# Reviewing a minibinder for a Listeria TNT domain-containing protein

A tryptophan set in a loop is the most distinctive residue of this site on the TNT domain-containing protein from Listeria. Other aromatic rings and side chains of both charges share the surface, which faces a helical minibinder of 85 residues.

Target sequence, possibly one domain of the protein: MEFRGDSRTSKHFVPKKVTLENGEIAYKAKGDVLVRSPKYLDESGNIKWPEADGFVVDTAGKPITVNANLKAGQIIDRYGDPFGKFTSPVENGKILAYDTRGLPYPESAKVYRQYKVVKDINIENVQKAYDNLSPVEQNKLTNEMIRYKFSLEDIANPKSGKIAKVFGAGGGTQVQMGTVVAWYEKMNLLKEIK

Starting binder: MSKEAQKKILEVVEDYLKNRPEIAKKSVENFEEIFKGADKLTKEELLEKLKIALVFNLGEGGMAIADEIMLEVRKLIKEDEEANQ

Computed backbone of the complex, before any changes:
Amino acid sequence: MEFRGDSRTSKHFVPKKVTLENGEIAYKAKGDVLVRSPKYLDESGNIKWPEADGFVVDTAGKPITVNANLKAGQIIDRYGDPFGKFTSPVENGKILAYDTRGLPYPESAKVYRQYKVVKDINIENVQKAYDNLSPVEQNKLTNEMIRYKFSLEDIANPKSGKIAKVFGAGGGTQVQMGTVVAWYEKMNLLKEIK
Amino acid sequence: MSKEAQKKILEVVEDYLKNRPEIAKKSVENFEEIFKGADKLTKEELLEKLKIALVFNLGEGGMAIADEIMLEVRKLIKEDEEANQ
């Protein structure tokens, strides 16, 4: 990575400023990763990942979360593909401002998606959804649960909490799903809104 | 996929995650396990499994780095396919 306009000799990474096609300003981190501010990078050009998955923590350093208790008809959204676990609520048509979501990447770098909760997300409906998967899909999910140490109970109990001031203003609400959104879609618990 | 390509892929993971060595170690272990069954997977199934393995270790703020890792992984798989023709 070339130094950007700084004549002083340094081994510290200097992010290159770029203008994206929509005019959004971004900065190249290490490996062509884009961030919306150079202050999100350490001296080696790596993103400074937050602890506690970006949740605000209590005085003991534990994430402050509650069960999201997602009910049929609720809307949640996400910037990115469905192979991720983090969403935010859309309440009464209000979409959280991007800067409150604790996301280091430029808004235009990810596709925005909304999902409708199709059935109450609770252990009864998650168990039924699991039972209705084909044997091949059941085995795939079971193997992931074993390998990545999560359960149908985790799928049934997404965690909701406030987002810390790490990448931007923070203060939005994030819902950490028990597995990736793609599984909730496969299980007919979420459906993408076009 | 050759053992050489597997080794290169693991090196990519370690390099991109070197500031978080416990996460790098877990990700490498998950990739090694996935590689044991890779002959039974299509390319896209393999890529999906590898990305999911990263996602469980990185949290929301890590998704950009996972995307960049997967771009490099895709390149290495393509190179390996071409080397075996």

All structures and binding outcomes here are computed predictions, and none comes from an experiment. Each variant is made from the current lead, the best design so far, and compared with it.

## 1. Asn30 to Tyr

Replacing Asn30 with Tyr in binder helix 2 is inferior by the score. The asparagine only grazes target Arg147 and Tyr148, whereas the tyrosine rests against both. The added packing does not explain the loss, and the starting design remains the current lead.

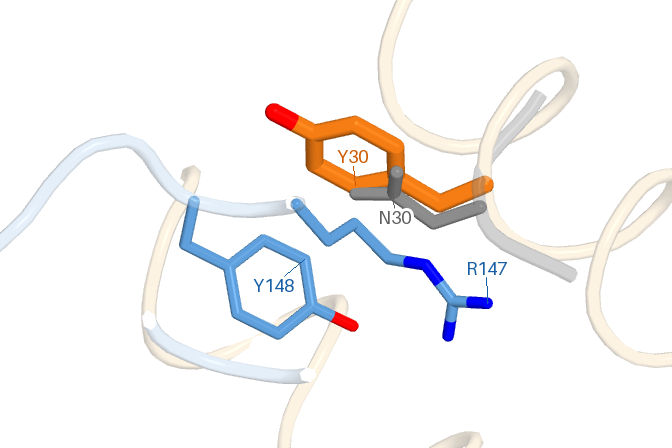
Binder Asn30 to Tyr beside target Arg147 and Tyr148, with the old side chain gray, the new one orange and target residues blue. Only one of the repeated predictions is pictured each time, with dashes for its possible hydrogen bonds; the text counts only contacts that most of the models share.

## 2. Asp67 to Tyr

Asp67 to Tyr, in binder helix 4, is far inferior by the score. The aspartate forms a salt bridge with target Lys110, though it also lies near the like-charged target Asp81. With tyrosine, the binder cannot be placed reliably, suggesting that the charge pair matters or that the ring is too bulky.

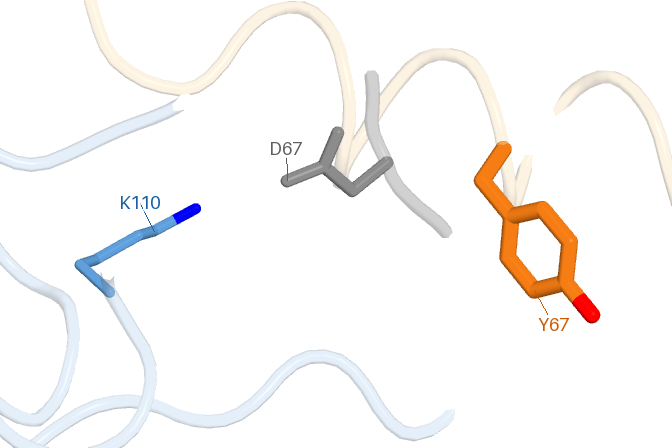
Binder Asp67 to Tyr, shown with target Lys110.

## 3. Glu60 to Tyr

Changing the binder's loop residue Glu60 to Tyr leaves the score about level. The glutamate has no lasting partner, while the tyrosine lies against target Pro50, Asp53, Gly54 and Phe86 and hydrogen-bonds to the backbone of target Gly102. These contacts, and others gained elsewhere, bring no clear predicted benefit, so Glu60 stays.

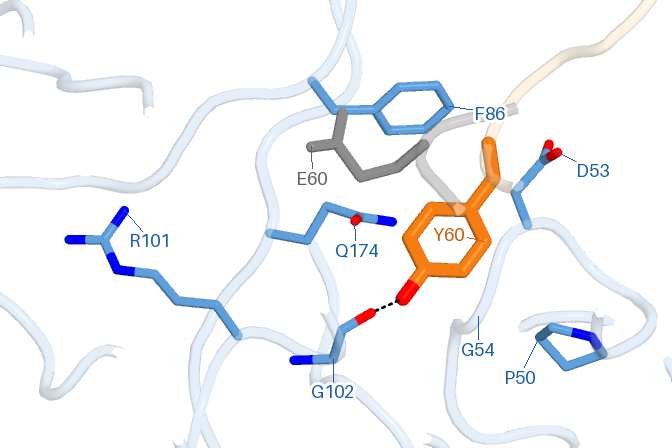
Binder Glu60 to Tyr among target Pro50, Asp53, Gly54, Phe86 and Gly102.

## 4. Asn19 to Tyr and Lys49 to Phe

Together, Asn19 to Tyr in a binder loop and Lys49 to Phe in helix 3 are far inferior by the score. Neither original residue holds a steady contact, yet the variant has no dependable binding mode. The contacts offer no explanation, and both replacements are dropped.

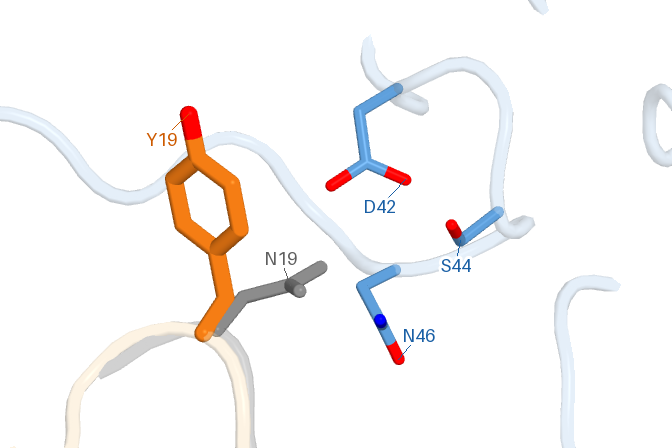
Binder Asn19 to Tyr, overlaid on the earlier design's pose, near target Asp42, Ser44 and Asn46.

## 5. Ile34 to Thr and Ile65 to Leu

The variant with Ile34 to Thr in binder helix 2 and Ile65 to Leu in helix 4 is greatly inferior by the score. In the current lead, Ile34 brushes target Tyr148 and Ile65 sits against target Trp49. The variant's placement is uncertain. Threonine may weaken the binder's hydrophobic packing, or leucine may fit the tryptophan poorly, but the effects cannot be separated.

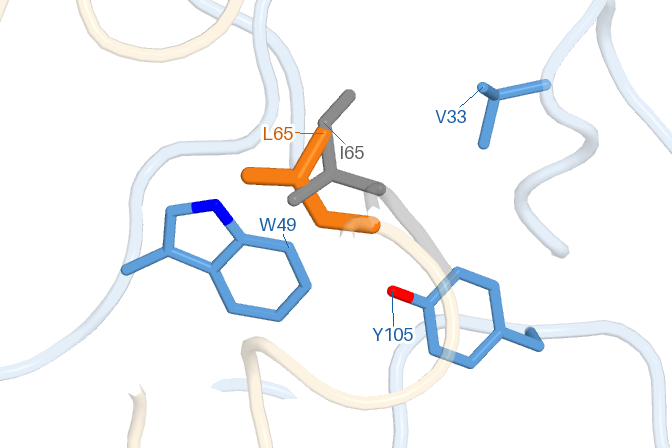
Binder Ile65 to Leu with target Val33, Trp49 and Tyr105.

## 6. Phe56 to His

Phe56 to His, in binder helix 3, is far superior by the score and gives a new current lead. Both rings nestle against target Lys85, Tyr148, Phe150 and Thr179, but histidine adds a hydrogen bond to Thr179. The gain probably comes from keeping a flat ring among aromatic neighbours while offering the threonine a polar partner.

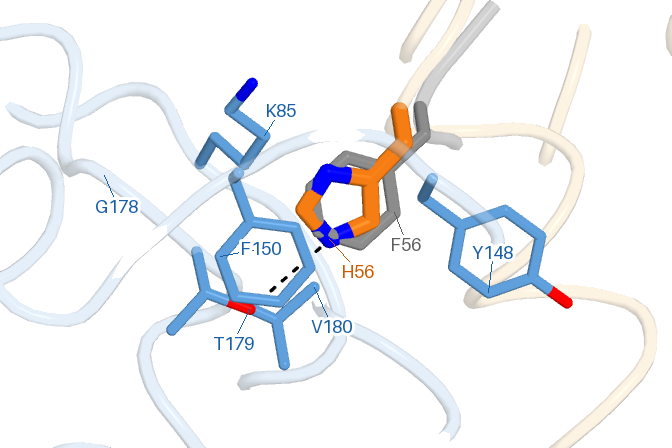
Binder Phe56 to His amid target Lys85, Tyr148, Phe150 and Thr179.

## 7. Pro21 to Ala and Asp67 to Thr

Combining Pro21 to Ala in binder helix 2 with Asp67 to Thr in helix 4 proves far inferior by the score. Pro21 has no regular target contact, whereas Asp67 pairs with target Lys110. No convincing complex emerges. Neutral threonine cannot keep that salt bridge, a plausible cause, although losing proline may also alter the binder's backbone.

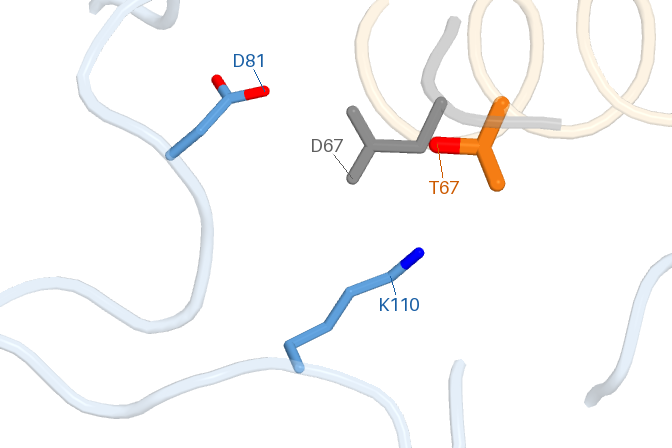
Binder Asp67 to Thr, overlaid on the earlier design's pose, with target Asp81 and Lys110.

## 8. Tyr16 to Gly and Glu60 to Tyr

With Tyr16 to Gly in helix 1 and Glu60 to Tyr in the loop, the binder is far inferior by the score. In the current lead, Tyr16 leans on target Val33 and hydrogen-bonds to the backbone of target Gly31, while Glu60 shares a backbone hydrogen bond with target Asp53. The variant lacks a reliable pose. Since Tyr60 alone is neutral in an earlier background, suspicion falls on glycine, which removes a ring and tends to destabilize helices.

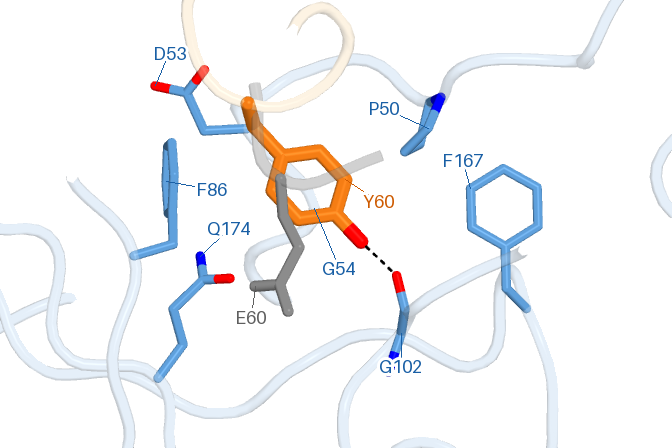
Binder Glu60 to Tyr near target Pro50, Asp53, Gly54 and Phe86.

## 9. Lys18 to Asn and Gly61 to Ile

Two binder loop replacements, Lys18 to Asn and Gly61 to Ile, are together inferior by the score, and by a wide margin. Lys18 sits near the like charge of target Lys30, and Gly61 skims target Trp49 and Pro50. Removing a repulsion might be expected to help, yet the variant's position is unresolved. A branched isoleucine may not fit where glycine does.

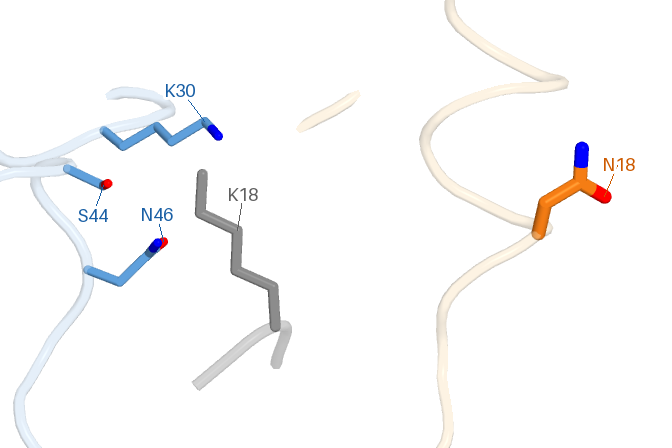
Binder Lys18 to Asn, overlaid on the earlier design's pose, beside target Lys30, Ser44 and Asn46.

## 10. Asn19 to Leu and Glu29 to Arg

Asn19 to Leu in a binder loop, paired with Glu29 to Arg in helix 2, is far inferior by the score. Asn19 lightly meets target Asp42 and Asn46, and the backbone of Glu29 hydrogen-bonds to target Arg147. No trustworthy arrangement is predicted afterwards. Leucine may suit those polar neighbours poorly, or the new arginine may repel the target's.

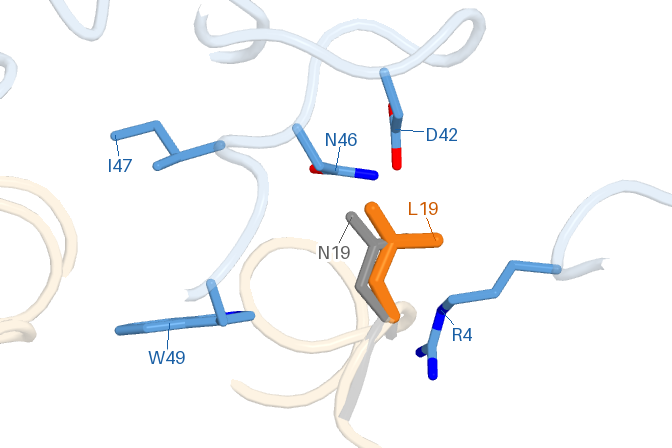
Binder Asn19 to Leu, overlaid on the earlier design's pose, near target Asp42, Asn46 and Trp49.

## 11. Arg20 to Phe

Exchanging the binder's loop residue Arg20 for Phe is far inferior by the score. Arginine lies against target Trp49, and with phenylalanine the binder has no well-defined placement. Tryptophan's electron-rich ring favors positively charged neighbours, which may be why a neutral ring is no substitute.

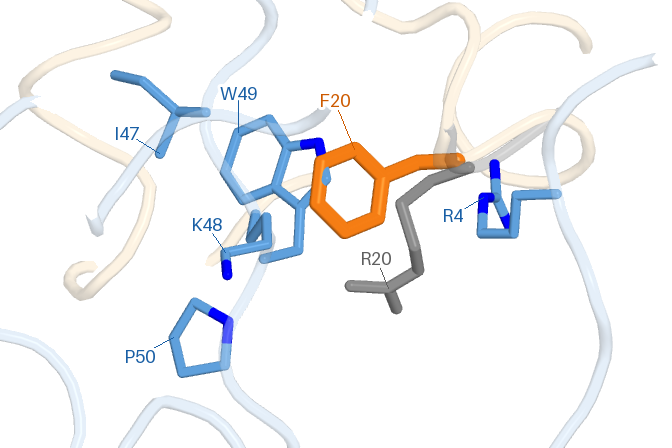
Binder Arg20 to Phe, overlaid on the earlier design's pose, with target Ile47, Lys48, Trp49 and Pro50.

## 12. Lys49 to Asp

Lys49 to Asp in binder helix 3 is superior by the score and is carried forward. The lysine scarcely reaches target Tyr148, whereas the aspartate forms a salt bridge with target Lys140. That attraction appears to outweigh the nearby negative charge of target Glu144. Elsewhere, binder Val55 and Ala64 gain packing against target Gly84 and Ile47, respectively, and contacts around target Arg147 rearrange.

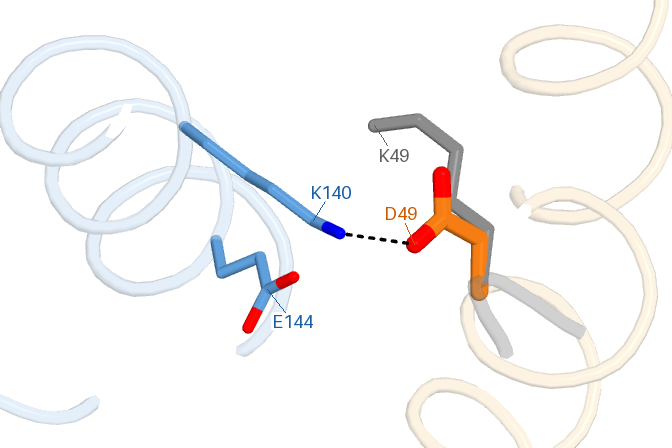
Binder Lys49 to Asp with target Lys140 and Glu144.

## 13. Met63 to Glu and Glu68 to Ser

Met63 to Glu and Glu68 to Ser, both in binder helix 4, are jointly superior by the score and enter the current lead. Met63 only grazes target Phe83 and Tyr105. Glu63 instead makes a salt bridge with target Arg78, rests on target Gly84 and hydrogen-bonds to the backbone of target Lys85.

Ser68 trades the glutamate's packing against target Val33 for faint contact with target Val33, Ile47 and Tyr105. The polar network at position 63 is a plausible source of the gain, but neither replacement is tested alone.

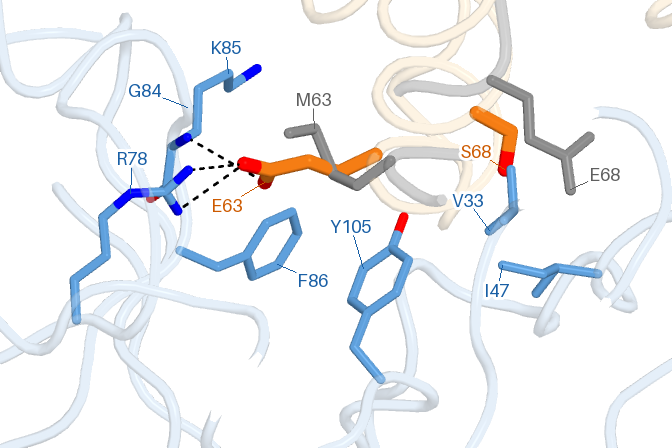
Binder Met63 to Glu and Glu68 to Ser with target Val33, Arg78, Gly84, Lys85 and Tyr105.

## 14. Ala53 to Arg and Asp67 to Met

A binder carrying Ala53 to Arg in helix 3 and Asp67 to Met in helix 4 is far inferior by the score. Ala53 fits against target Tyr148, while Asp67 now touches target Tyr105 as well as pairing with target Lys110. The variant yields no credible complex. Arginine may crowd the tyrosine, and methionine cannot supply the negative charge, so either could be responsible.

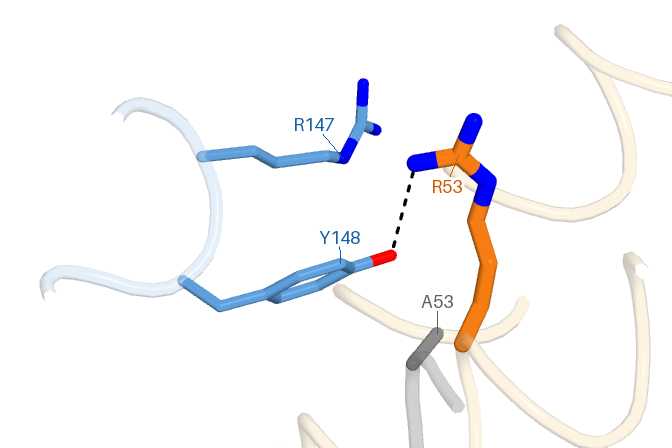
Binder Ala53 to Arg beside target Arg147 and Tyr148.

## 15. Glu33 to Tyr and Glu60 to Gly

Glu33 to Tyr in binder helix 2, with Glu60 to Gly in the loop, is superior by the score, and both are kept. Tyr33 lies against target Arg147, which the glutamate hardly reaches, and binder Asn30 regains a hydrogen bond to that arginine. Gly60 retains the backbone hydrogen bond to target Asp53 but loses the one to target Trp49. A favorable ring–arginine contact, an easier loop turn or both may account for the gain.

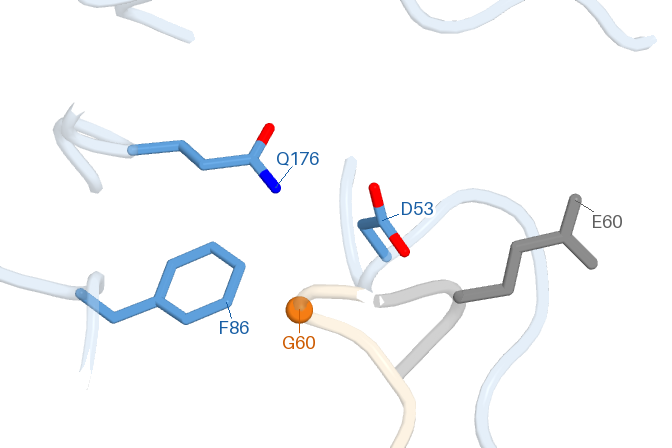
Binder Glu60 to Gly, with the old binder overlaid on the new pose, near target Asp53, Phe86 and Gln176.

## 16. Gly60 to Phe and Glu63 to Leu

Gly60 to Phe in the binder loop and Glu63 to Leu in helix 4 give a variant that is inferior by the score and is set aside. Phe60 keeps the backbone bond to target Asp53 and adds packing against target Pro50, Asp53, Gly54 and Phe86. Leu63 gives up the salt bridge to target Arg78 and the contact with target Gly84, merely brushing target Tyr105. Two hydrogen bonds also disappear elsewhere. The extra packing seems unable to offset these polar losses.

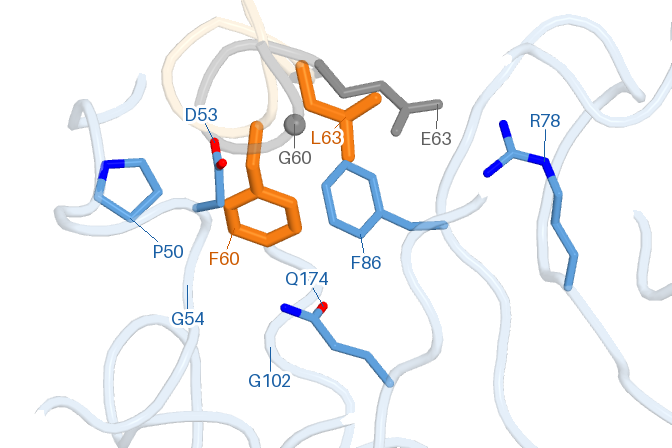
Binder Gly60 to Phe and Glu63 to Leu with target Pro50, Asp53, Gly54, Arg78 and Phe86.

## What this target wants from a binder

Variant 15 is the best overall, far superior to the start by the score and with a confidently predicted interface. It carries Glu33 to Tyr, Lys49 to Asp, Phe56 to His, Glu60 to Gly, Met63 to Glu and Glu68 to Ser.

Final binder: MSKEAQKKILEVVEDYLKNRPEIAKKSVENFEYIFKGADKLTKEELLEDLKIALVHNLGGGGEAIADSIMLEVRKLIKEDEEANQ

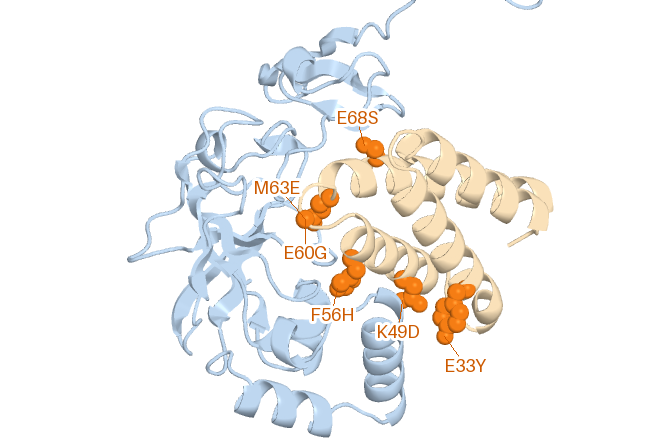
The whole final complex, with the target pale blue, the binder pale orange and side chains that differ from the start as orange spheres.

The predictions favor a binder that covers the target's aromatic residues. Binder Leu17, Arg20, Ile23, Leu58 and Ile65 gather around target Trp49, while binder Ile52 spans target Phe83 and Tyr148, with the small binder Ala53 alongside. At binder position 56, they favor a ring that can also hydrogen-bond to target Thr179.

Around this packing, they favor acidic side chains at binder positions 49, 63 and 67, facing target Lys140, Arg78 and Lys110, respectively. Single replacements support positions 49 and 67, whereas binder Glu63, Tyr33, Gly60 and Ser68 are supported only as members of pairs.

The predictions argue against giving up binder Asp67 and against the aromatic replacements at positions 20 and 30. Paired changes also suggest caution with binder Tyr16, Ala53, Gly61 and Ile65. Extra bulk alone is a poor guide, since rings at binder position 60 add contacts without improving predicted binding in any variant that carries them.